The target is a carbonic anhydrase from Candidatus Ryanbacteria, possibly a single domain of the protein. Its site is a mostly helical surface with an adjoining loop, where hydrophobic side chains lie among polar and acidic ones.

Target sequence: MNPDASLIKFNKAEFLSGKQIIALETAKDHYHADAAVVWCFDDRFSSALSVFLETKQIKRKDLVCIAGGLKTLASPDNENDRTFVLGQILASIALHHTPTVYLMVHSDCGKYGGLQTFGNDENAELRHYQLEAKRAVDFLTANLEASIKIEPVFVDFTGVWKI

The binder is a 120-residue nanobody that starts as: QVQLQESGGGLVQAGGSLRLSCAASGSIANAVSTDWDRQAPGKQRELVATILIKGWTTYADSVKGRFTISRDNAKNTVYLQMNSLKPEDTAVYYCNAYLVTPEEGFRNYWGQGTQVTVSS

Modelled complex:
């Protein structure tokens, strides 16, 4: 393609065959991330994520929002999934100098089969999640630089808990 | 830019061994992962073995205990030692390196493949 042929003025509305449907200014500045955050896509807990970020003073995050949250790092359905999520975290570190990784698991998670899979026993579910959080932390500890802080959290219908 | 070249394939009797090599034209020491995949005729490509950036390894169930992935960073080479080979291991074997760098972002490099044929 000859670059000079592209000097003809472009109008985004003409080029995109439409109108801007939302006008929103977004800063162009690159950023250093305060954290990489692995969270479940369950929308019951999207507000908890917002409150968590604010409480931890995380202004810029790299979000990996996937079914089951930390499950993919702890007990993936296949190893390619684990490697993919590791790659996202490593990219956040390499590109945005991320110092901390947060890992989330939550009550009644469909990726774990929901609370009924634990016989509707919240204590049984939580004991399993403690093991899962340890597995995910151990995996990342083995694959990330020692300077990277790794912090798992548990989210239920009353808030965010250390786990 | 990294180029990958596989070697070490060939014809081998069932129960035998082969060692595949994947030589890189540049450093792969900081690759997120380096994988061996295989594809038999008419089948989907299958992940066989992975070695992660700090040496963590994983294997497909079908090859656990028989295959070993390893890496020599000084030679920019990844190996697949294949022991106790079975006819079902017959496939083209590909190596893949997945890198993330500040300059280039996400980059995925593939070799051209090497044929492994295991006869009964």
């Amino acid at each position: 393609m000859n670059p000079d042929a592209s000097l003809i003025k472009f109008n985004k509305a003409e080029f995109l065959s439409g109108k801007q449907i939302i006008a929103l200014e977004t800063a162009k500045d690159h950023y250093h991330a305060d954290a990489a955050v692995v969270w479940c896509f369950d929308d019951r807990f999207s507000s908890a994520l917002s409150v968590f970020l604010e409480t931890k003073q995380i202004k810029r995050k790299d979000l990996v929002c996937i079914a089951g949250g930390l499950k993919t790092l702890a007990s993936p359905d296949n190893e390619n999934d684990r490697t993919f999520v590791l790659g996202q975290i490593l990219a956040s570190i390499a590109l945005h100098h991320t110092p901390t990784v947060y890992l989330m698991v939550h009550s009644d998670c469909g990726k774990y089969g929901g609370l009924q899979t634990f016989g509707n026993d919240e204590n049984a579910e939580l004991r399993h999640y403690q093991l899962e959080a340890k597995r995910a932390v151990d995996f990342l500890t083995a694959n990330l630089e020692a300077s990277i802080k790794i912090e798992p959290v548990f989210v239920d219908f009353t808030g965010v808990w250390k786990i | 830019q990294v180029q990958l070249q596989e070697s070490g394939g060939g014809l081998v009797q069932a129960g035998g061994s082969l060692r595949l090599s994947c030589a890189a034209s540049g450093s792969i020491a900081n690759a997120v992962s380096t994988d061996w995949d295989r594809q038999a005729p008419g089948k989907q490509r299958e992940l066989v073995a992975t070695i992660l950036i700090k040496g963590w390894t994983t294997y497909a169930d079908s090859v656990k205990g028989r295959f070993t992935i390893s890496r020599d960073n000084a030679k920019n080479t990844v190996y697949l030692q294949m022991n106790s080979l079975k006819p079902e291991d017959t496939a083209v074997y590909y190596c893949n390196a997945y890198l993330v760098t500040p300059e280039e972002g996400f980059r995925n490099y593939w070799g051209q493949g090497t044929q492994v044929t295991v006869s009964s």

Residues are numbered sequentially along each chain, not by an antibody scheme. Every structure and change in binding here is a prediction, not a measurement. Each variant adds a mutation to the incumbent, the best design so far, and is compared with it. CDR1, CDR2 and CDR3 are the nanobody's binding loops.

## Proline at 52

Were the binder to carry proline in place of Leu52, how would it fare? Likely far worse than the incumbent.

This CDR2 leucine rests against the target's Phe139 and Asn143, and with proline no reliable binding pose emerges. Proline has less reach and restricts the backbone, either of which could unseat the loop.

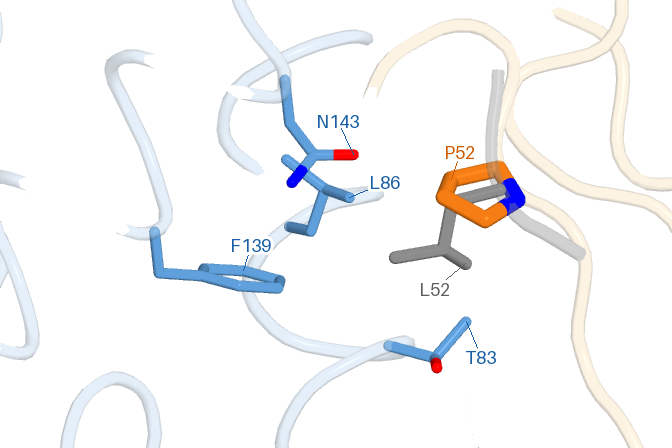
Proline (orange) in place of Leu52 (gray), with target residues Thr83, Leu86, Phe139 and Asn143 in blue. Here and below, any dashes link polar atoms that lie close in one sampled model; the text follows the consensus of the predictions, so the two can differ.

## Proline at 33

Can I put proline in place of Ser33 without losing binding? No, predicted binding drops sharply.

Ser33, in CDR1, only grazes the target's Thr83, yet the variant cannot be placed with confidence. So faint a contact hardly explains the loss. Proline may instead distort the backbone beside binder Val32, which lies against the target helix.

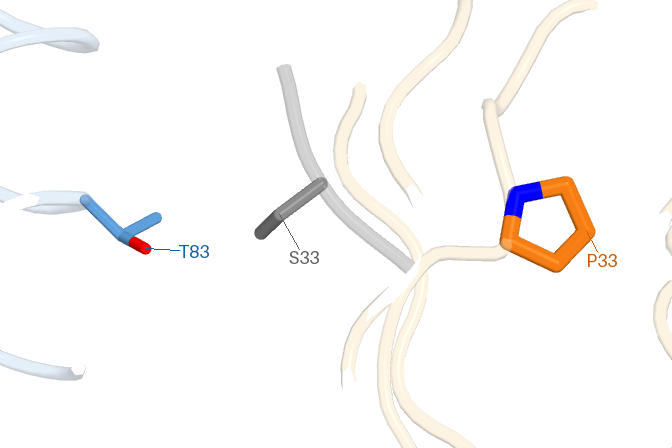
Proline in place of Ser33, overlaid on the earlier design's pose near target Thr83.

## Glutamate at 98

Is binding up, down or flat with glutamate in place of Tyr98? Down, by prediction.

This CDR3 tyrosine brushes the target's Gly87 and Gln88, while glutamate leaves the pose uncertain. Perhaps the ring supports the binder's own loop, or a charge is costly so near the interface.

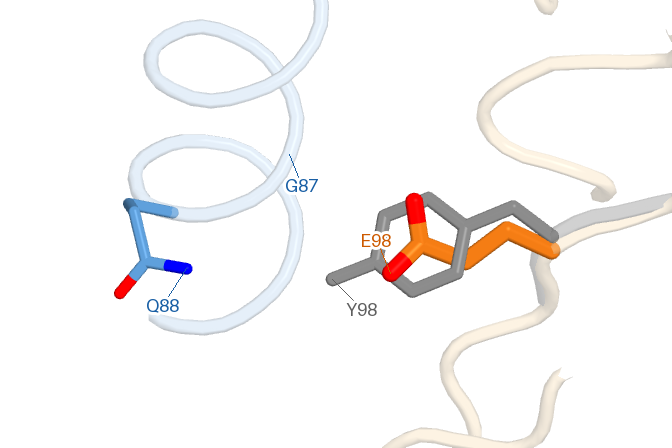
Glutamate in place of Tyr98, beside target Gly87 and Gln88.

## Serine at 101

What is the effect of serine in place of Thr101? Neutral: modelled binding is about the same, and threonine stays.

Either residue at this CDR3 position makes only glancing contact with the target's Leu95. Threonine's extra methyl group therefore seems to contribute little.

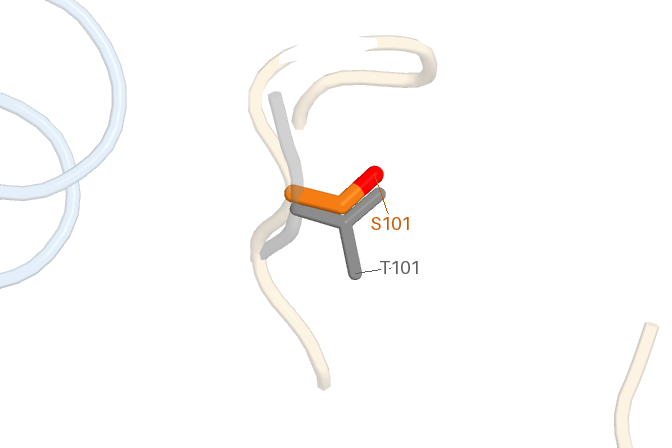
Serine in place of Thr101, with no target residue near enough to be drawn.

## Glycine at 52

How would a binder with glycine in place of Leu52 compare with the incumbent? It would likely bind far more weakly.

Glycine removes the side chain that meets the target's Phe139 and Asn143, and no dependable pose remains. Together with the proline result, this suggests that the position needs enough bulk to reach the target, though glycine may also loosen CDR2.

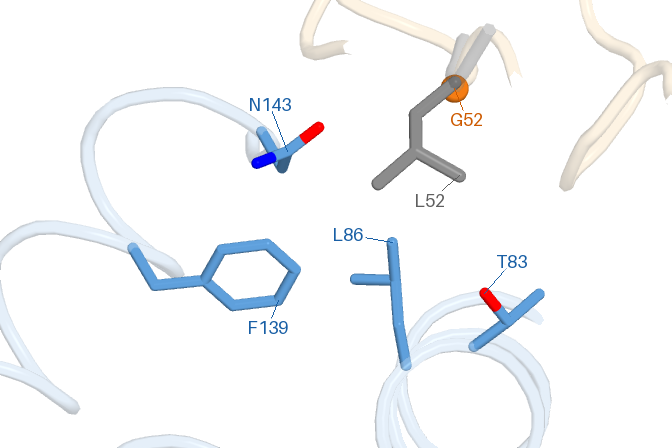
Glycine in place of Leu52, facing target Thr83, Leu86, Phe139 and Asn143.

## Leucine at 53

Can I order leucine in place of Ile53 and expect binding to hold? No, a steep fall is predicted.

Ile53, in CDR2, sits against the target's Leu90, whereas the variant has no convincing placement. The two side chains match in size and are both hydrophobic, so shape is the probable issue: isoleucine branches next to the backbone, leucine a carbon further out.

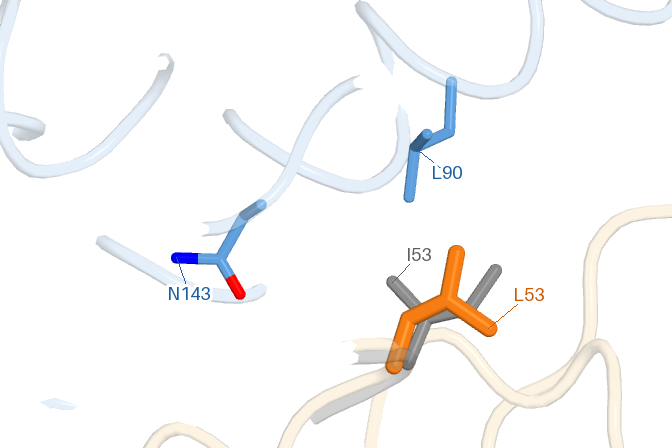
Leucine in place of Ile53, near target Leu90 and Asn143.

## Tyrosine at 54

Does binding rise, fall or stay flat with tyrosine in place of Lys54? It is predicted to fall a long way.

This CDR2 lysine lies along the target's Asn143 and forms a salt bridge, a pairing of opposite charges, with its Glu145. Tyrosine cannot supply the positive charge, which may be why the variant's pose is unresolved.

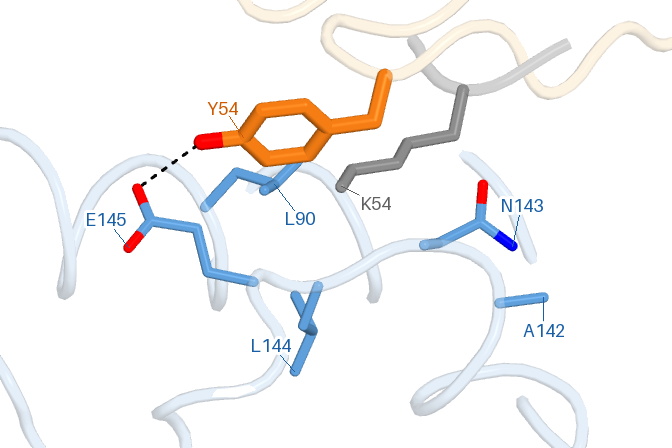
Tyrosine in place of Lys54, with target Leu90 and Ala142 through Glu145.

## Valine at 56

How does valine in place of Trp56 affect binding? Hardly at all in the prediction, so the incumbent keeps tryptophan.

The CDR2 tryptophan covers the target's Phe139 and Ala142, while valine reaches only Ala142. Binder Thr58 also leaves target Glu79, and binder Phe106 picks up target Gln88. Either these shifts offset each other or the large ring adds little.

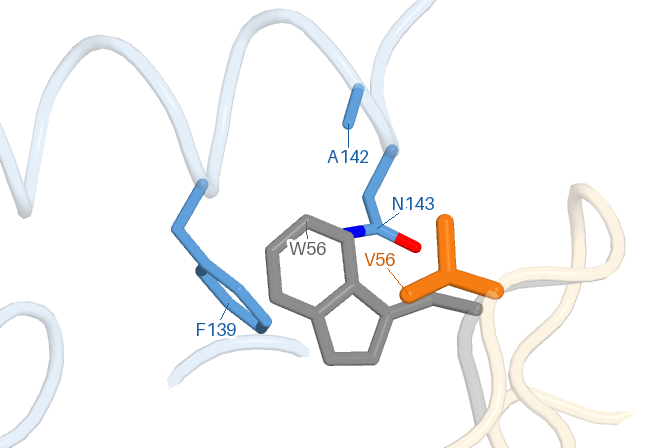
Valine in place of Trp56, next to target Phe139, Ala142 and Asn143.

## Tyrosine at 52

Were the binder to carry tyrosine in place of Leu52, how would it fare? Likely far better, and this variant becomes the incumbent.

Tyrosine keeps leucine's contact with target Phe139, gives up Asn143, and settles against Glu79, Thr83 and Leu86, hydrogen bonding to Glu79 and Thr83. Nearby, the binder's framework Leu47 now meets target Glu79, binder Thr58 hydrogen bonds to that same glutamate, and binder Tyr98 contacts target Thr83.

The ring appears to suit the hydrophobic part of this patch while the hydroxyl serves the polar part. Leucine offers only the hydrophobic half, and proline and glycine probably fall short of both.

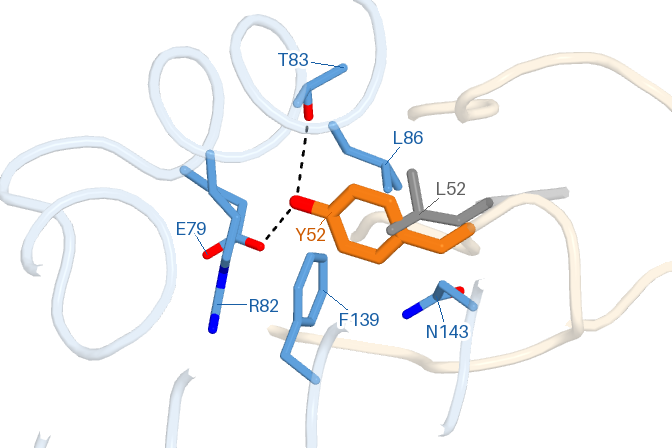
Tyrosine in place of Leu52, among target residues including Glu79, Thr83, Leu86 and Phe139.

## Alanine at 32

Can I use alanine in place of Val32 without giving up binding? No, binding likely drops below that of the Tyr52 incumbent.

This CDR1 valine fits against the target's Leu86, Gly87 and Leu90, which alanine only skims. Binder Val100 gains contact with target Gly87 and Leu90, apparently too little to compensate. A glycine leaves a shallow hollow on a helix, and valine seems better sized to fill this one.

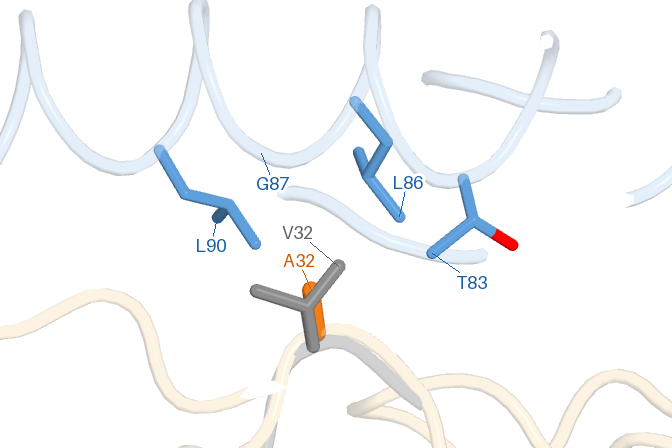
Alanine in place of Val32, opposite target Thr83, Leu86, Gly87 and Leu90.

## Tyrosine at 32

Up, down or flat: where does binding go with tyrosine in place of Val32? Down, as computed.

Tyrosine keeps valine's partners and adds target Thr83, but its neighbours shift. Binder Ile53 loses target Leu90 and Asn143, and binder Tyr52 trades its packing against Thr83 for Asn143. Binder Lys54 gains a hydrogen bond to the backbone of target Leu144, and binder Val100 reaches target Leu90. The ring may crowd out contacts worth more than those it brings.

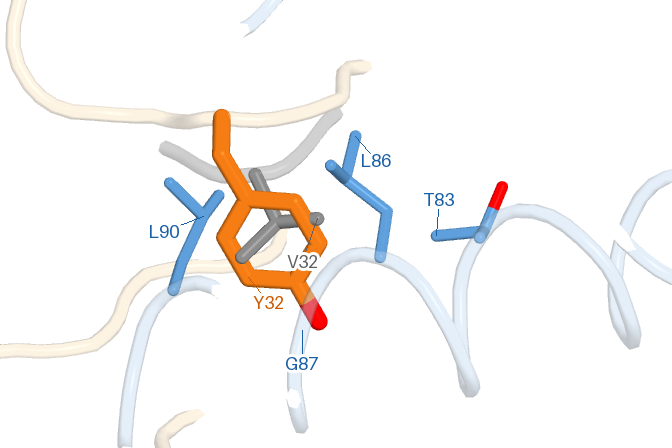
Tyrosine in place of Val32, beside target Thr83, Leu86, Gly87 and Leu90.

## Serine at 58

What does serine in place of Thr58 do to binding? The expected effect is neutral, and threonine is retained.

Both side chains touch the target's Glu79 from CDR2 and hydrogen bond to it. Their shared hydroxyl presumably makes that bond, leaving the methyl group dispensable.

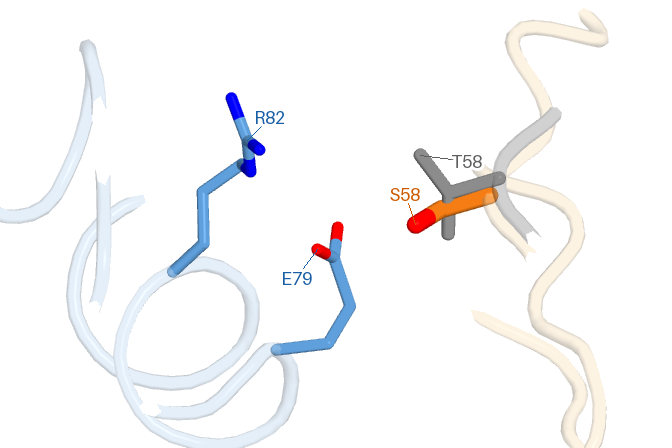
Serine in place of Thr58, near target Glu79 and Arg82.

## Aspartate at 100

How would the binder fare with aspartate in place of Val100? Likely worse than the incumbent.

This CDR3 valine rests on the target's Ala91, while aspartate finds no lasting partner. In the same loop, Pro102 loses target Leu95 and Phe106 loses target Gln88. Binder Ser33 gains packing and a hydrogen bond with target Thr83, and binder Tyr52 reaches target Arg82, without making up the difference. A carboxylate probably prefers water to this nonpolar stretch of helix.

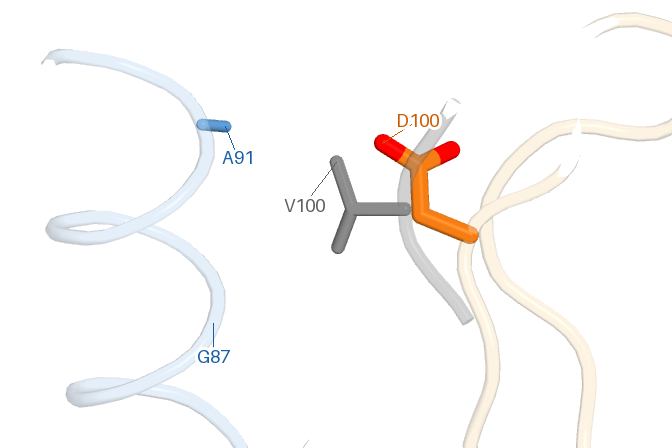
Aspartate in place of Val100, by target Gly87 and Ala91.

## Tryptophan at 53

Can I order tryptophan in place of Ile53 and keep binding? No, binding is expected to drop heavily.

In the incumbent, Ile53 nestles against the target's Leu90 and Asn143, but tryptophan yields no trustworthy pose. Since even leucine does badly here, a close requirement for shape seems plausible, and a broad double ring is unlikely to meet it.

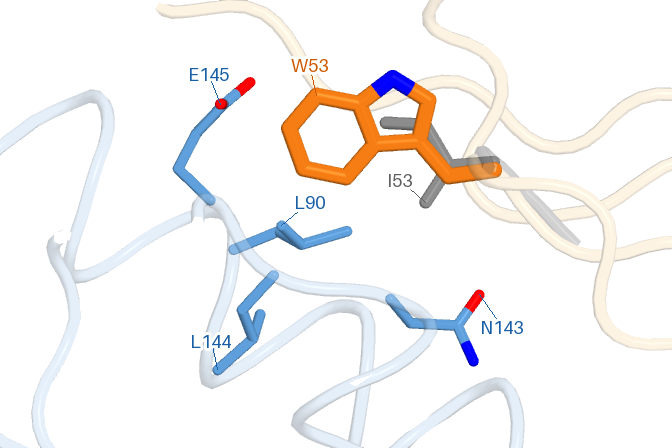
Tryptophan in place of Ile53, with target Leu90, Asn143, Leu144 and Glu145.

## Aspartate at 32

Is binding up, down or flat after aspartate goes in place of Val32? Far down, by prediction.

Valine's fit against target Leu86, Gly87 and Leu90 gives way to an uncertain pose. Aspartate is near valine in size yet does more harm than alanine or tyrosine, which points to the cost of burying a charge against leucines.

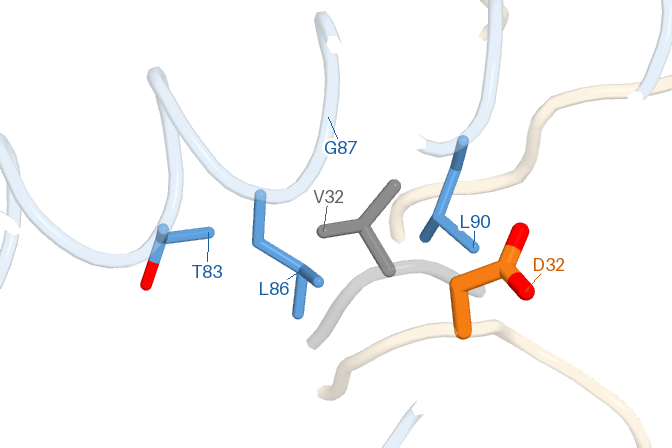
Aspartate in place of Val32, facing target Thr83, Leu86, Gly87 and Leu90.

## Tryptophan at 100

What is the effect of tryptophan in place of Val100? Favourable: predicted binding improves, and Trp100 joins Tyr52 in the incumbent.

Where valine meets only target Ala91, tryptophan spreads across Ala91, Ala94 and Leu95. Binder Tyr52 adds a hydrogen bond to the backbone of target Glu79. Binder Phe106 moves from target Gln88 and Ala91 to Gly87, and binder Pro102 lets go of target Leu95. The small alanines likely leave room for a wide ring on the nonpolar surface that aspartate fails to engage.

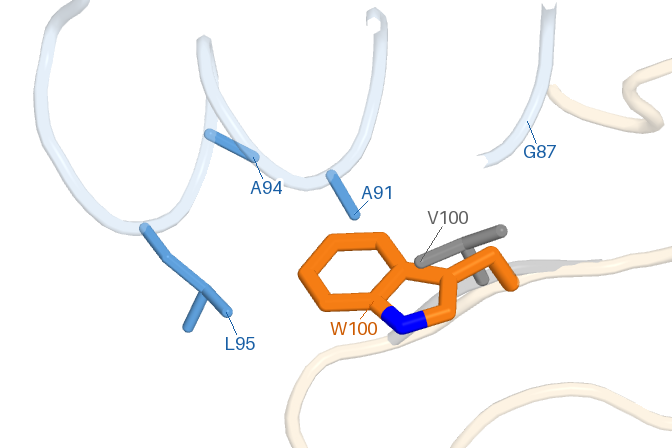
Tryptophan in place of Val100, alongside target Gly87, Ala91, Ala94 and Leu95.

## Leucine at 54

Were the binder to carry leucine in place of Lys54, how would it compare? Likely far worse than the incumbent.

Leucine still touches target Asn143 and adds Leu144, but the salt bridge to Glu145 disappears, as does the hydrogen bond from this position's backbone to Asn143. Binder Tyr52 also loses its bond to the backbone of target Glu79. As with tyrosine at 54, uncharged bulk seems a poor substitute for the charge pair.

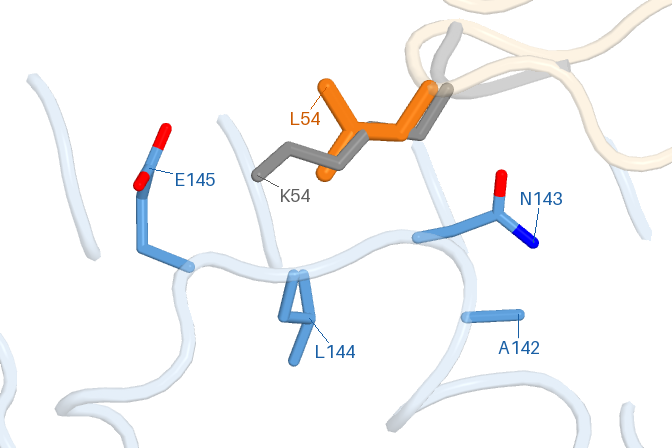
Leucine in place of Lys54, near target Ala142, Asn143, Leu144 and Glu145.

## Which design comes out best?

The best design carries tyrosine in place of Leu52 and tryptophan in place of Val100. It is predicted to bind far better than the start, with a confidently modelled interface.

Its sequence is: QVQLQESGGGLVQAGGSLRLSCAASGSIANAVSTDWDRQAPGKQRELVATIYIKGWTTYADSVKGRFTISRDNAKNTVYLQMNSLKPEDTAVYYCNAYLWTPEEGFRNYWGQGTQVTVSS

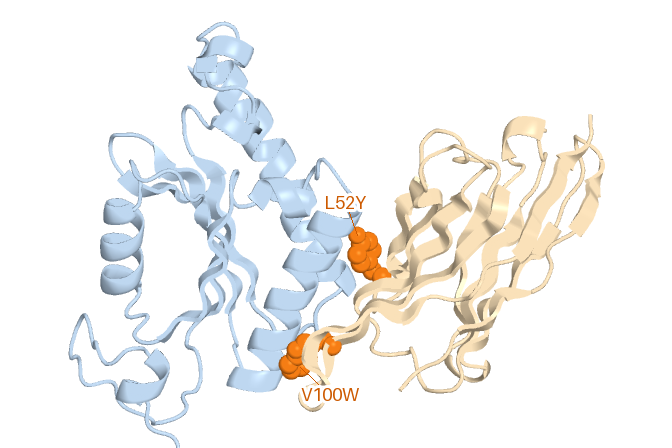
The whole final complex, with the target pale blue, the binder pale orange, and binder Tyr52 and Trp100 as orange spheres.

## What does this target want from a binder?

The predictions favour an interface carried by binder positions 52 to 54, supported by 32 and 100. At 52 they favour tyrosine, whose ring meets target Leu86 and Phe139 while it hydrogen bonds to Glu79 and Thr83. Position 53 does best with isoleucine's particular shape against target Leu90, and 54 with a positively charged lysine opposite target Glu145.

Along the helix, the preferred side chains are hydrophobic and matched to the space: a compact valine at binder position 32 over target Gly87, and a broad tryptophan at 100 over target Ala91, Ala94 and Leu95. Binder positions 56, 58 and 101 look more forgiving, though each is tested with only one smaller residue.

The predictions argue against acidic residues at binder positions 32, 98 and 100, proline at 33 or 52, and glycine at 52. They also disfavour shrinking or greatly enlarging Val32, reshaping Ile53, and removing the charge of Lys54.